Researcher: The target is a serine protease from Tsukamurella, with this sequence: MIVQPAGSAAMCQLGAILARGNGADQVRYAVVGKDCAAPVGTRIQDVDHKEDTLGTVAATVTGKDGAWSAVAVRLDDGAGFMLMSPPAVVRSGDDVGVHNTGETFRVSIDARGLLLLDGFSSPFGRSGASVFSTKGRLVGISAGTGSLAVPIAELIRTFAAMPGFDGVRLL

The starting design is a 74-residue minibinder: MNEVLYEVAEEMSTAQLEEKLADVRKGRKTNDLRRVQLPPEAIELFKEKGMSTEEILEDIEDTIEAVLEEKRKQ

Backbone model:
């Protein structure tokens, strides 16, 4: 899904959904790419259905030493549901796909533990795309910087360390 | 039944599957698939069959129910 901050020409992708809590008290967050960075409180829209806002920017998430960033969007009640693939860990030499590219890319893992997708280049406005194993498991999201992607475990852990996001899990 | 979805659902816990079942039932009430993220291979199978939104949501629900039934039998 391609999304955009209200009043902006910037575009990014929704790559994951996280949940905090259970039942009626559950809060859900979309993880969208850094190209949609905007002040807390900004509405995030589906590019194809701008009348249907998804939710509101709740936080910016930044990896160690600023190596990557993403945006947490608190989803409106009833904004949608997800049937996501289980998470998986990839190794150097594995192949992965990036959502809507129709291609596979060879993974190497750098010294920071981040994924480098050989031959991949994020299109302008396309940060936050889901990265899948060849078995359709969610392995990460594209960072929007060159061929870089964030492992799903790193994404979740970094979110969970932020105030108010303790206990988030992949939905 | 979409075999890719069945395989993915088998890897989930009963609690995860119950949560997703509630979500898909909500989507069926509104006939809304636009915010459903599926494995790419599952999407391709639905497209190949030319399935409508209603048919896809029903298949997802049936798949989750089938896996839940299997897991509850142990």
């Amino acid at each position: 899904m391609i999304v955009q901050p209200a009043g902006s020409a910037a575009m990014c992708q929704l790559g994951a959904i996280l949940a905090r809590g259970n039942g009626a008290d559950q809060v859900r967050y979309a993880v969208v790419g850094k190209d949609c960075a905007a002040p807390v409180g900004t509405r995030i829209q589906d590019v194809d259905h701008k009348e249907d806002t998804l939710g509101t920017v709740a936080a910016t998430v930044t990896g160690k030493d600023g190596a990557w960033s993403a945006v947490a969007v608190r989803l409106d009640d009833g904004a949608g549901f997800m049937l996501m693939s289980p998470p998986a860990v990839v190794r150097s030499g594995d192949d992965v796909g990036v959502h809507n590219t129709g291609e596979t890319f060879r993974v190497s893992i750098d010294a920071r533990g981040l994924l480098l997708l050989d031959g991949f280049s994020s299109p302008f406005g396309r940060s936050g795309a889901s990265v899948f194993s060849t078995k359709g498991r969610l392995v990460g999201i594209s960072a929007g910087t060159g061929s870089l992607a964030v492992p799903i475990a790193e994404l979740i852990r970094t979110f969970a360390a932020m105030p108010g996001f303790d206990g988030v899990r992949l939905l | 039944m979409n075999e890719v979805l069945y395989e993915v659902a088998e890897e989930m816990s009963t609690a995860q599957l119950e949560e997703k079942l509630a979500d898909v039932r909500k989507g069926r009430k509104t006939n809304d698939l636009r915010r459903v993220q599926l494995p790419p291979e599952a999407i391709e199978l639905f497209k190949e069959k030319g399935m409508s939104t209603e048919e896809i949501l029903e298949d997802i629900e049936d798949t989750i129910e089938a896996v839940l039934e299997e897991k509850r039998k142990q």

What is the site like?

Modeller: It centres on a largely hydrophobic target loop, Gly80 to Pro86, with Phe132 nearby and charged residues around it, including Arg28, Asp46, Arg137 and Arg169. All structures and binding effects here are computed, with none measured by experiment. Edited positions are the binder's, and the residues they touch are the target's.

Researcher: In the second helix, Gly27 only grazes Phe81. What does Gly27Val do?

Modeller: The modelled interaction gets stronger, and this mutant becomes the parent sequence. Valine packs against Phe81, probably covering nonpolar surface that glycine leaves bare.

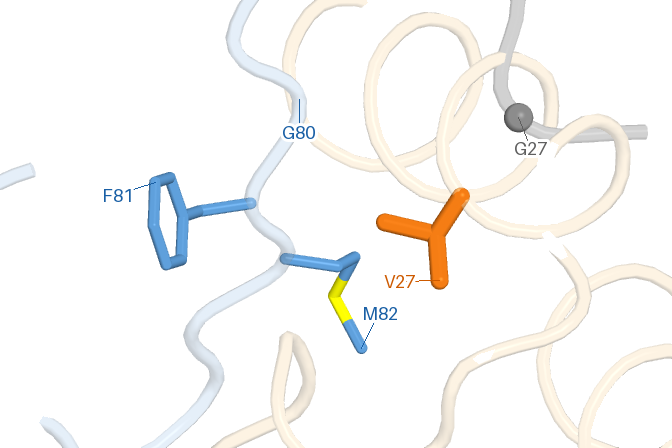
Gly27Val beside target Gly80, Phe81 and Met82, with the old side chain gray, the new one orange and target residues blue. These views use one predicted model apiece and draw its polar contacts as dashes; the description keeps to bonds found in a majority of the models.

Researcher: And Leu5Tyr+Arg35Thr+Pro39Ser? Leu5 rests on Met84, Arg35 hydrogen-bonds to the Gly80 and Met82 backbones, and Pro39 meets Gly136.

Modeller: Predicted binding is greatly reduced. The binder shifts, Tyr5 loses Met84, and Thr35 bonds to the Phe81 backbone instead. A disturbed fit along the central loop may be responsible.

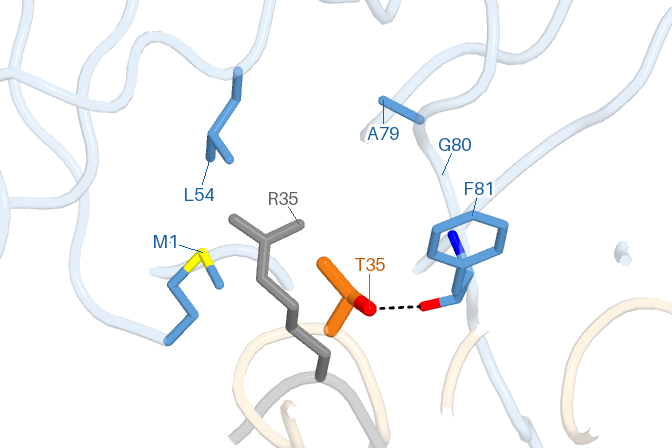
Arg35Thr with target Ala79, Gly80 and Phe81.

Researcher: What about Arg35Gln+Gln37Lys+Leu38Val? Arg35 lies along Gly80 to Met82, Gln37 hydrogen-bonds to Ser130 and the central loop's backbone, and Leu38 brushes that loop.

Modeller: This is expected to hurt. Gln35 preserves arginine's contacts and Val38 stays peripheral, but Lys37 trades Ser130 and Phe132 for Leu14, making it the likeliest cause.

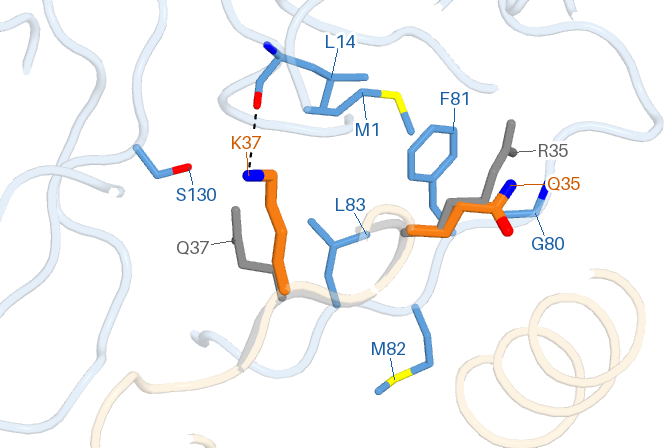
Gln37Lys and Arg35Gln near target Leu14, Met82 and Ser130.

Researcher: Next is Glu19Asn+Gln37Ile+Leu38Tyr. Glu19 pairs with Arg169 and Gln26, Gln37 bonds to Ser130, and Leu38 makes little contact.

Modeller: The modelled interaction gets weaker. Asn19 has no steady partner, and Ile37 gains packing on Leu14 and Ala16 but cannot bond to Ser130. Either polar loss could matter.

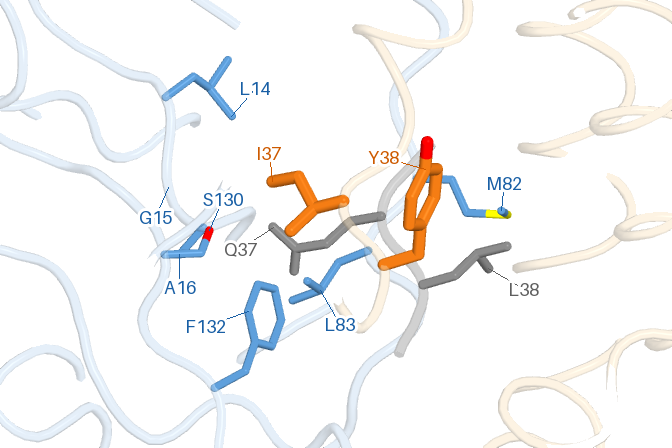
Gln37Ile and Leu38Tyr near target Leu14, Ala16 and Phe132.

Researcher: How does Gln37Lys fare alone, replacing the glutamine that touches Ser130 and Phe132?

Modeller: It is predicted to diminish binding. Lysine reaches Leu14 and retains the backbone bonds to Met82 and Met84, yet loses both those partners. A long, positive side chain apparently suits this partly nonpolar spot less than a neutral amide.

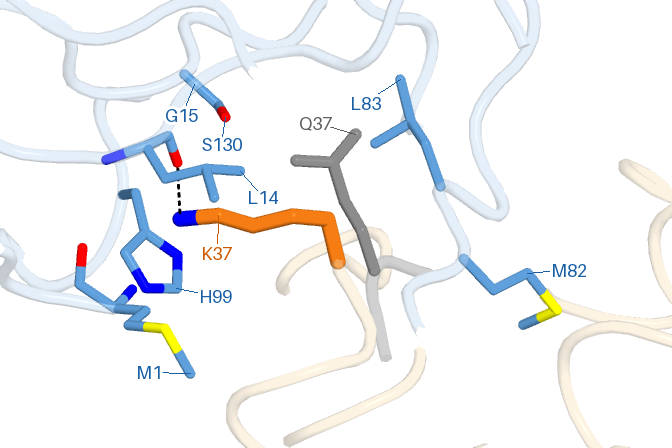
Gln37Lys among target Leu14, His99 and Ser130.

Researcher: Consider Val8Ser+Val27Asp+Arg35Leu. Val8 touches Met84 and Pro86, Val27 covers Phe81, and Arg35 bonds to Gly80 and Met82.

Modeller: That is computed to be very unfavorable. The binder moves, Ser8 loses Pro86, Asp27 hardly reaches Phe81, and Leu35 pairs with the Phe81 backbone instead. Polar groups on hydrophobic surface probably contribute.

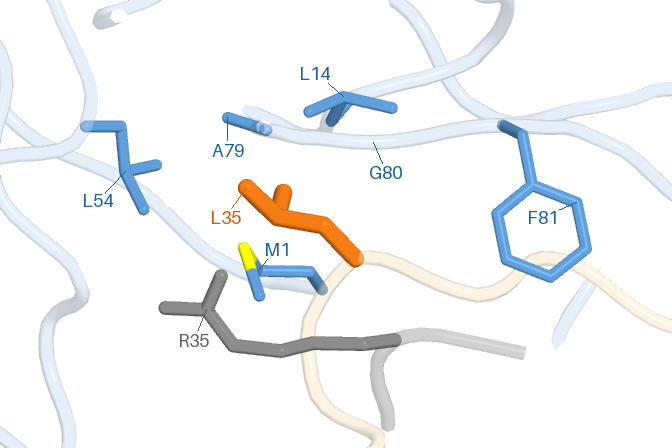
Arg35Leu with target Met1, Ala79 and Gly80.

Researcher: And Met12Phe+Ala15Glu+Asp23Glu? Met12 sits on Met84, Ala15 has no steady partner, and Asp23 meets Arg28 and Met82.

Modeller: Predicted binding is improved, so all three enter the parent sequence. Phe12 spans Met84 and Pro86, while Glu23 keeps the Arg28 salt bridge and adds Leu171 and a bond to the Phe81 backbone. Glu15 finds no partner, so the other two more likely explain the gain.

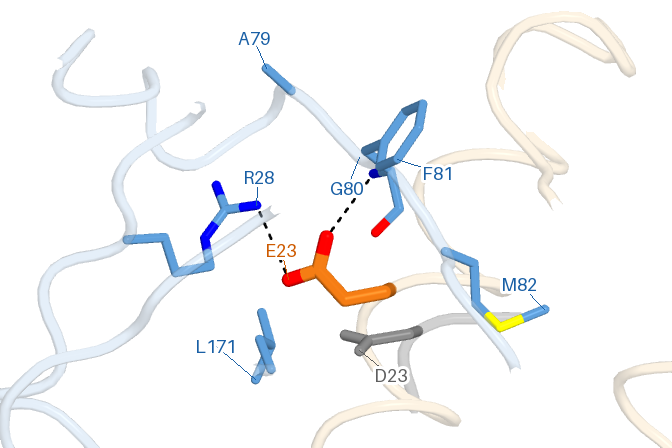
Asp23Glu near target Arg28, Phe81 and Leu171.

Researcher: What of Val8Leu+Thr30Tyr+Gln37Asn? Val8 touches Pro86, Thr30 has no lasting contact, and Gln37 lies against Phe81 and His99 while bonding to Ser130.

Modeller: These are expected to help, and they join the parent sequence. Leu8 extends to Gly136 and Arg137, and Tyr30 skims the surface around Gly80. Asn37 keeps Ser130 and adds hydrogen bonds to His99 and the Leu14 backbone. The shorter amide may fit better, though the credit cannot be divided.

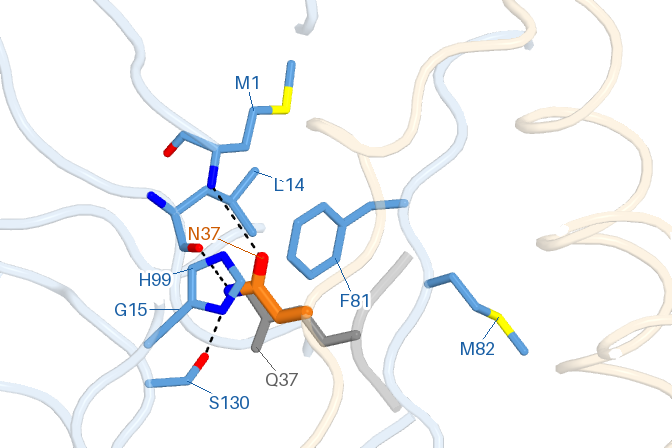
Gln37Asn among target Leu14, His99 and Ser130.

Researcher: Phe12 now covers Met84, Ser85 and Pro86. What happens with Phe12Lys?

Modeller: The modelled interaction gets much weaker. Lysine touches Met84 and bonds to its backbone but loses Ser85 and Pro86. This patch seems to need broad nonpolar cover, which a thin, charged chain cannot supply.

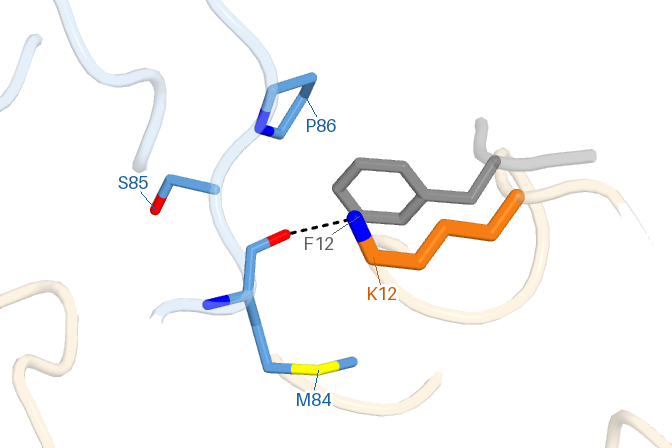
Phe12Lys beside target Met84, Ser85 and Pro86.

Researcher: Then Glu11Asp+Glu23Gly+Ile64Pro? Glu11 meets Pro86 and Arg137, Glu23 engages Arg28, Phe81 and Leu171, and Ile64 rests on Met84.

Modeller: The combination is predicted to boost binding and becomes the parent sequence. Asp11 retains the Arg137 salt bridge, but Gly23 and Pro64 scarcely touch the target. The binder's Val27 gains Met82, and its Tyr30 and Arg35 settle on Gly80. Glycine might permit a closer approach, but the contacts do not clearly explain this result.

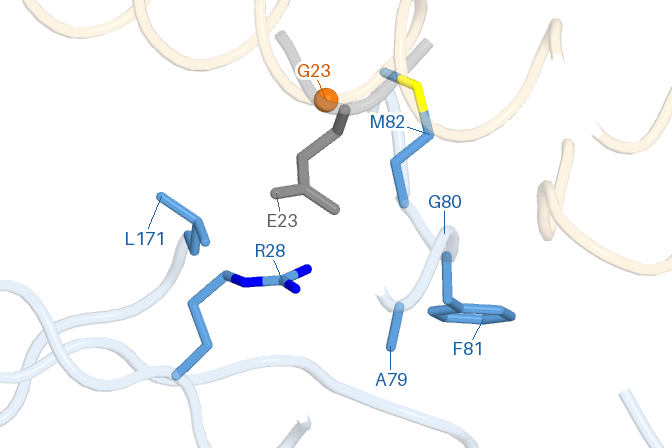
Glu23Gly near target Arg28, Met82 and Leu171.

Researcher: How about Val27Ala+Arg35Pro+Leu38Tyr? Val27 covers Gly80 to Met82, Arg35 bonds to that backbone and pairs with Asp46, and Leu38 grazes His99 and Phe132.

Modeller: Predicted binding falls sharply. Ala27 only brushes Gly80, Pro35 keeps just Met1, and Tyr38 adds nothing. Proline has neither a charge nor a backbone NH, which plausibly compounds the lost packing at 27.

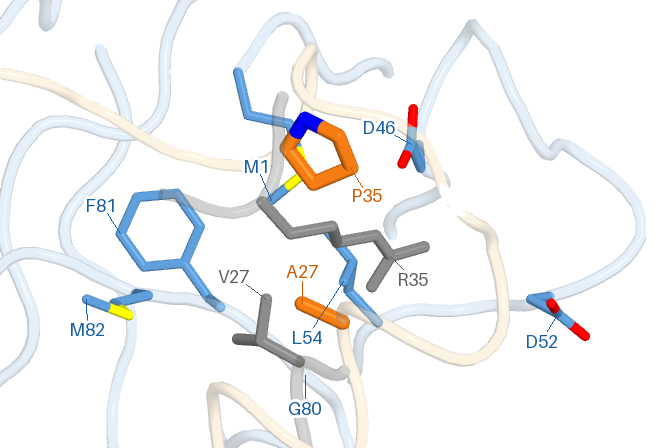
Arg35Pro and Val27Ala with target Asp46, Gly80, Phe81 and Met82.

Researcher: And Glu19Ser+Tyr30Asn+Asn37Glu? Glu19 pairs with Arg169, Tyr30 rests on Gly80, and Asn37 bonds to Met1, Leu14, His99 and Ser130.

Modeller: This mutant is computed to be strongly unfavorable. Ser19 loses the salt bridge and Asn30 loses Gly80. Glu37 keeps His99 and Ser130 but drops the Met1 and Leu14 backbones, perhaps because a carboxylate cannot donate hydrogen bonds.

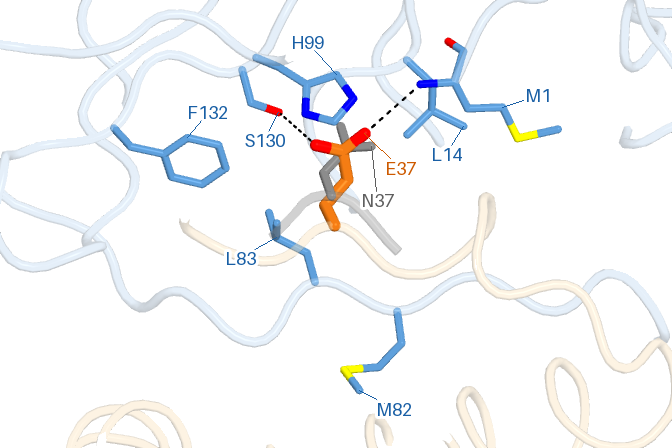
Asn37Glu among target Met1, Leu14, His99 and Ser130.

Researcher: Lys26 bonds to the Asp77 backbone near the like-charged Arg28, Tyr30 touches Gly80, and Leu38 skims Phe132. What does Lys26Tyr+Tyr30Gln+Leu38Phe do?

Modeller: It is expected to hurt considerably. Tyr26 reaches Gly80, but Gln30 has no steady contact and Phe38 stays marginal. The binder's Val27 also loses Gly80 and Met82, so looser packing may outweigh any relief of charge repulsion.

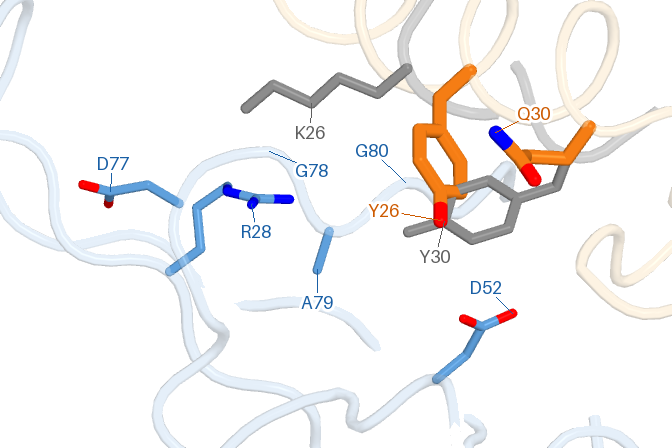
Lys26Tyr and Tyr30Gln near target Arg28, Asp77 and Gly80.

Researcher: What about Leu5Trp+Lys26Trp+Arg34Met? Leu5 brushes Met84, Lys26 bonds to Asp77, and Arg34 forms salt bridges with Asp46 and Asp48.

Modeller: Predicted binding is far weaker. No reliable placement emerges, so the new contacts are unknown. Added bulk or lost charge pairing could be involved.

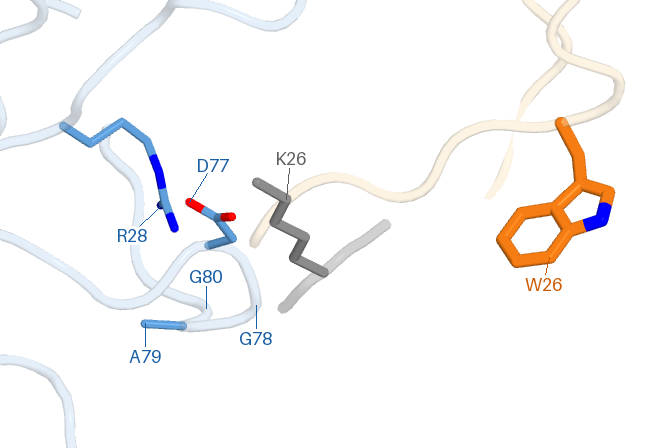
Lys26Trp, overlaid on the parent sequence's pose, near target Arg28, Asp77 and Gly80.

Researcher: And Phe12Trp+Tyr30Phe+Asn37Trp? Phe12 covers Met84 to Pro86, Tyr30 meets Gly80, and Asn37 has bonds including His99 and Ser130.

Modeller: The modelled interaction weakens greatly. Trp12 keeps the same partners, while Phe30 only skims Gly80. Trp37 packs on Met1 and Leu14 but forfeits His99 and Ser130, suggesting that bulk cannot replace those polar bonds.

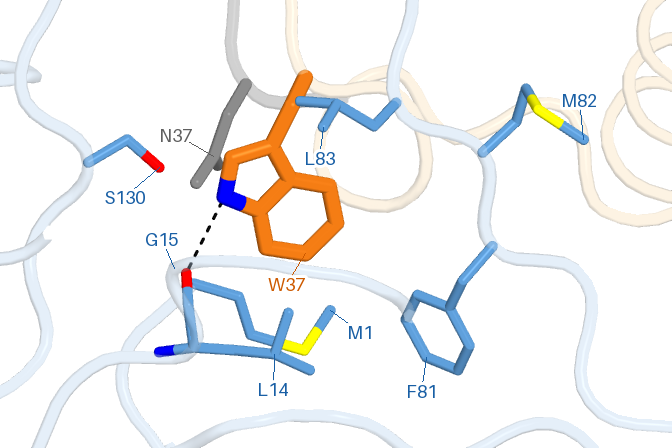
Asn37Trp with target Met1, Leu14, Phe81 and Ser130.

Researcher: What about Phe12Tyr+Lys26Tyr+Pro39Trp? Phe12 lies over Met84 to Pro86, Lys26 bonds to Asp77, and Pro39 touches Phe132 and Gly136.

Modeller: This is predicted to diminish binding substantially. Tyr12 bonds to the Ser85 backbone, Tyr26 meets Ala79 and Gly80, and Trp39 spreads to Gly97, Ser133 and Thr134. The binder's second helix loses some packing, but the contacts leave so large a drop unexplained.

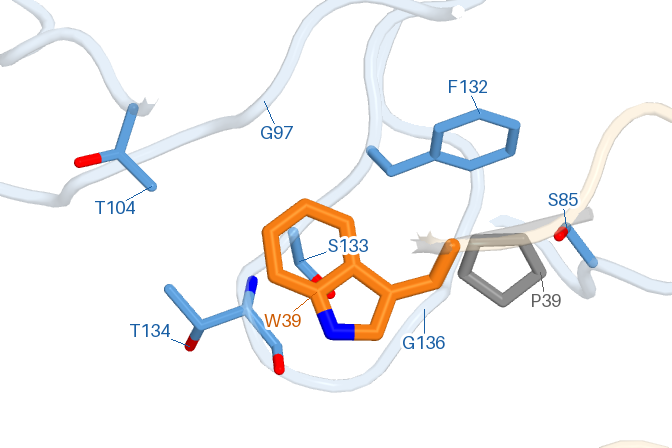
Pro39Trp near target Gly97, Phe132, Thr134 and Gly136.

Researcher: Which design is best overall?

Modeller: The one carrying Val8Leu+Glu11Asp+Met12Phe+Ala15Glu+Asp23Gly+Gly27Val+Thr30Tyr+Gln37Asn+Ile64Pro. Its modelled interface is confident, and its predicted binding is far stronger than the starting design's.

Its sequence is: MNEVLYELAEDFSTEQLEEKLAGVRKVRKYNDLRRVNLPPEAIELFKEKGMSTEEILEDIEDTPEAVLEEKRKQ

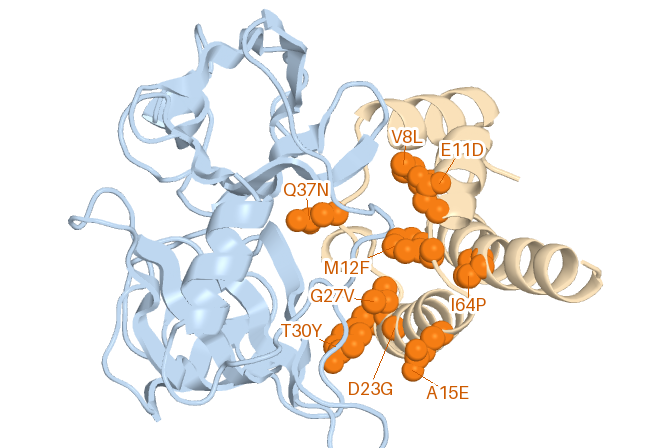
The final complex, with the target pale blue, the binder pale orange and side chains that differ from the start as orange spheres.

Researcher: What does this target want from a binder?

Modeller: The predictions favor nonpolar cover of its central loop: binder Val27 over Gly80 to Met82, and Phe12 and Leu8 around Pro86. They also favor a small neutral amide at binder position 37, bonding to His99, Ser130 and nearby backbone. Positions 12, 27 and 37 have the clearest support, since each has an edit assessed alone.

More tentatively, they favor keeping binder Tyr30 on Gly80, Arg34 and Arg35 facing the target's aspartates, and acids at 11 and 19 facing Arg137 and Arg169. The salt bridge to target Arg28 appears dispensable. They disfavor lysine at binder positions 12 and 37 and, on evidence from combined edits only, shrinking or charging 27, replacing Arg35, or adding large aromatics at 26, 37, 38 or 39.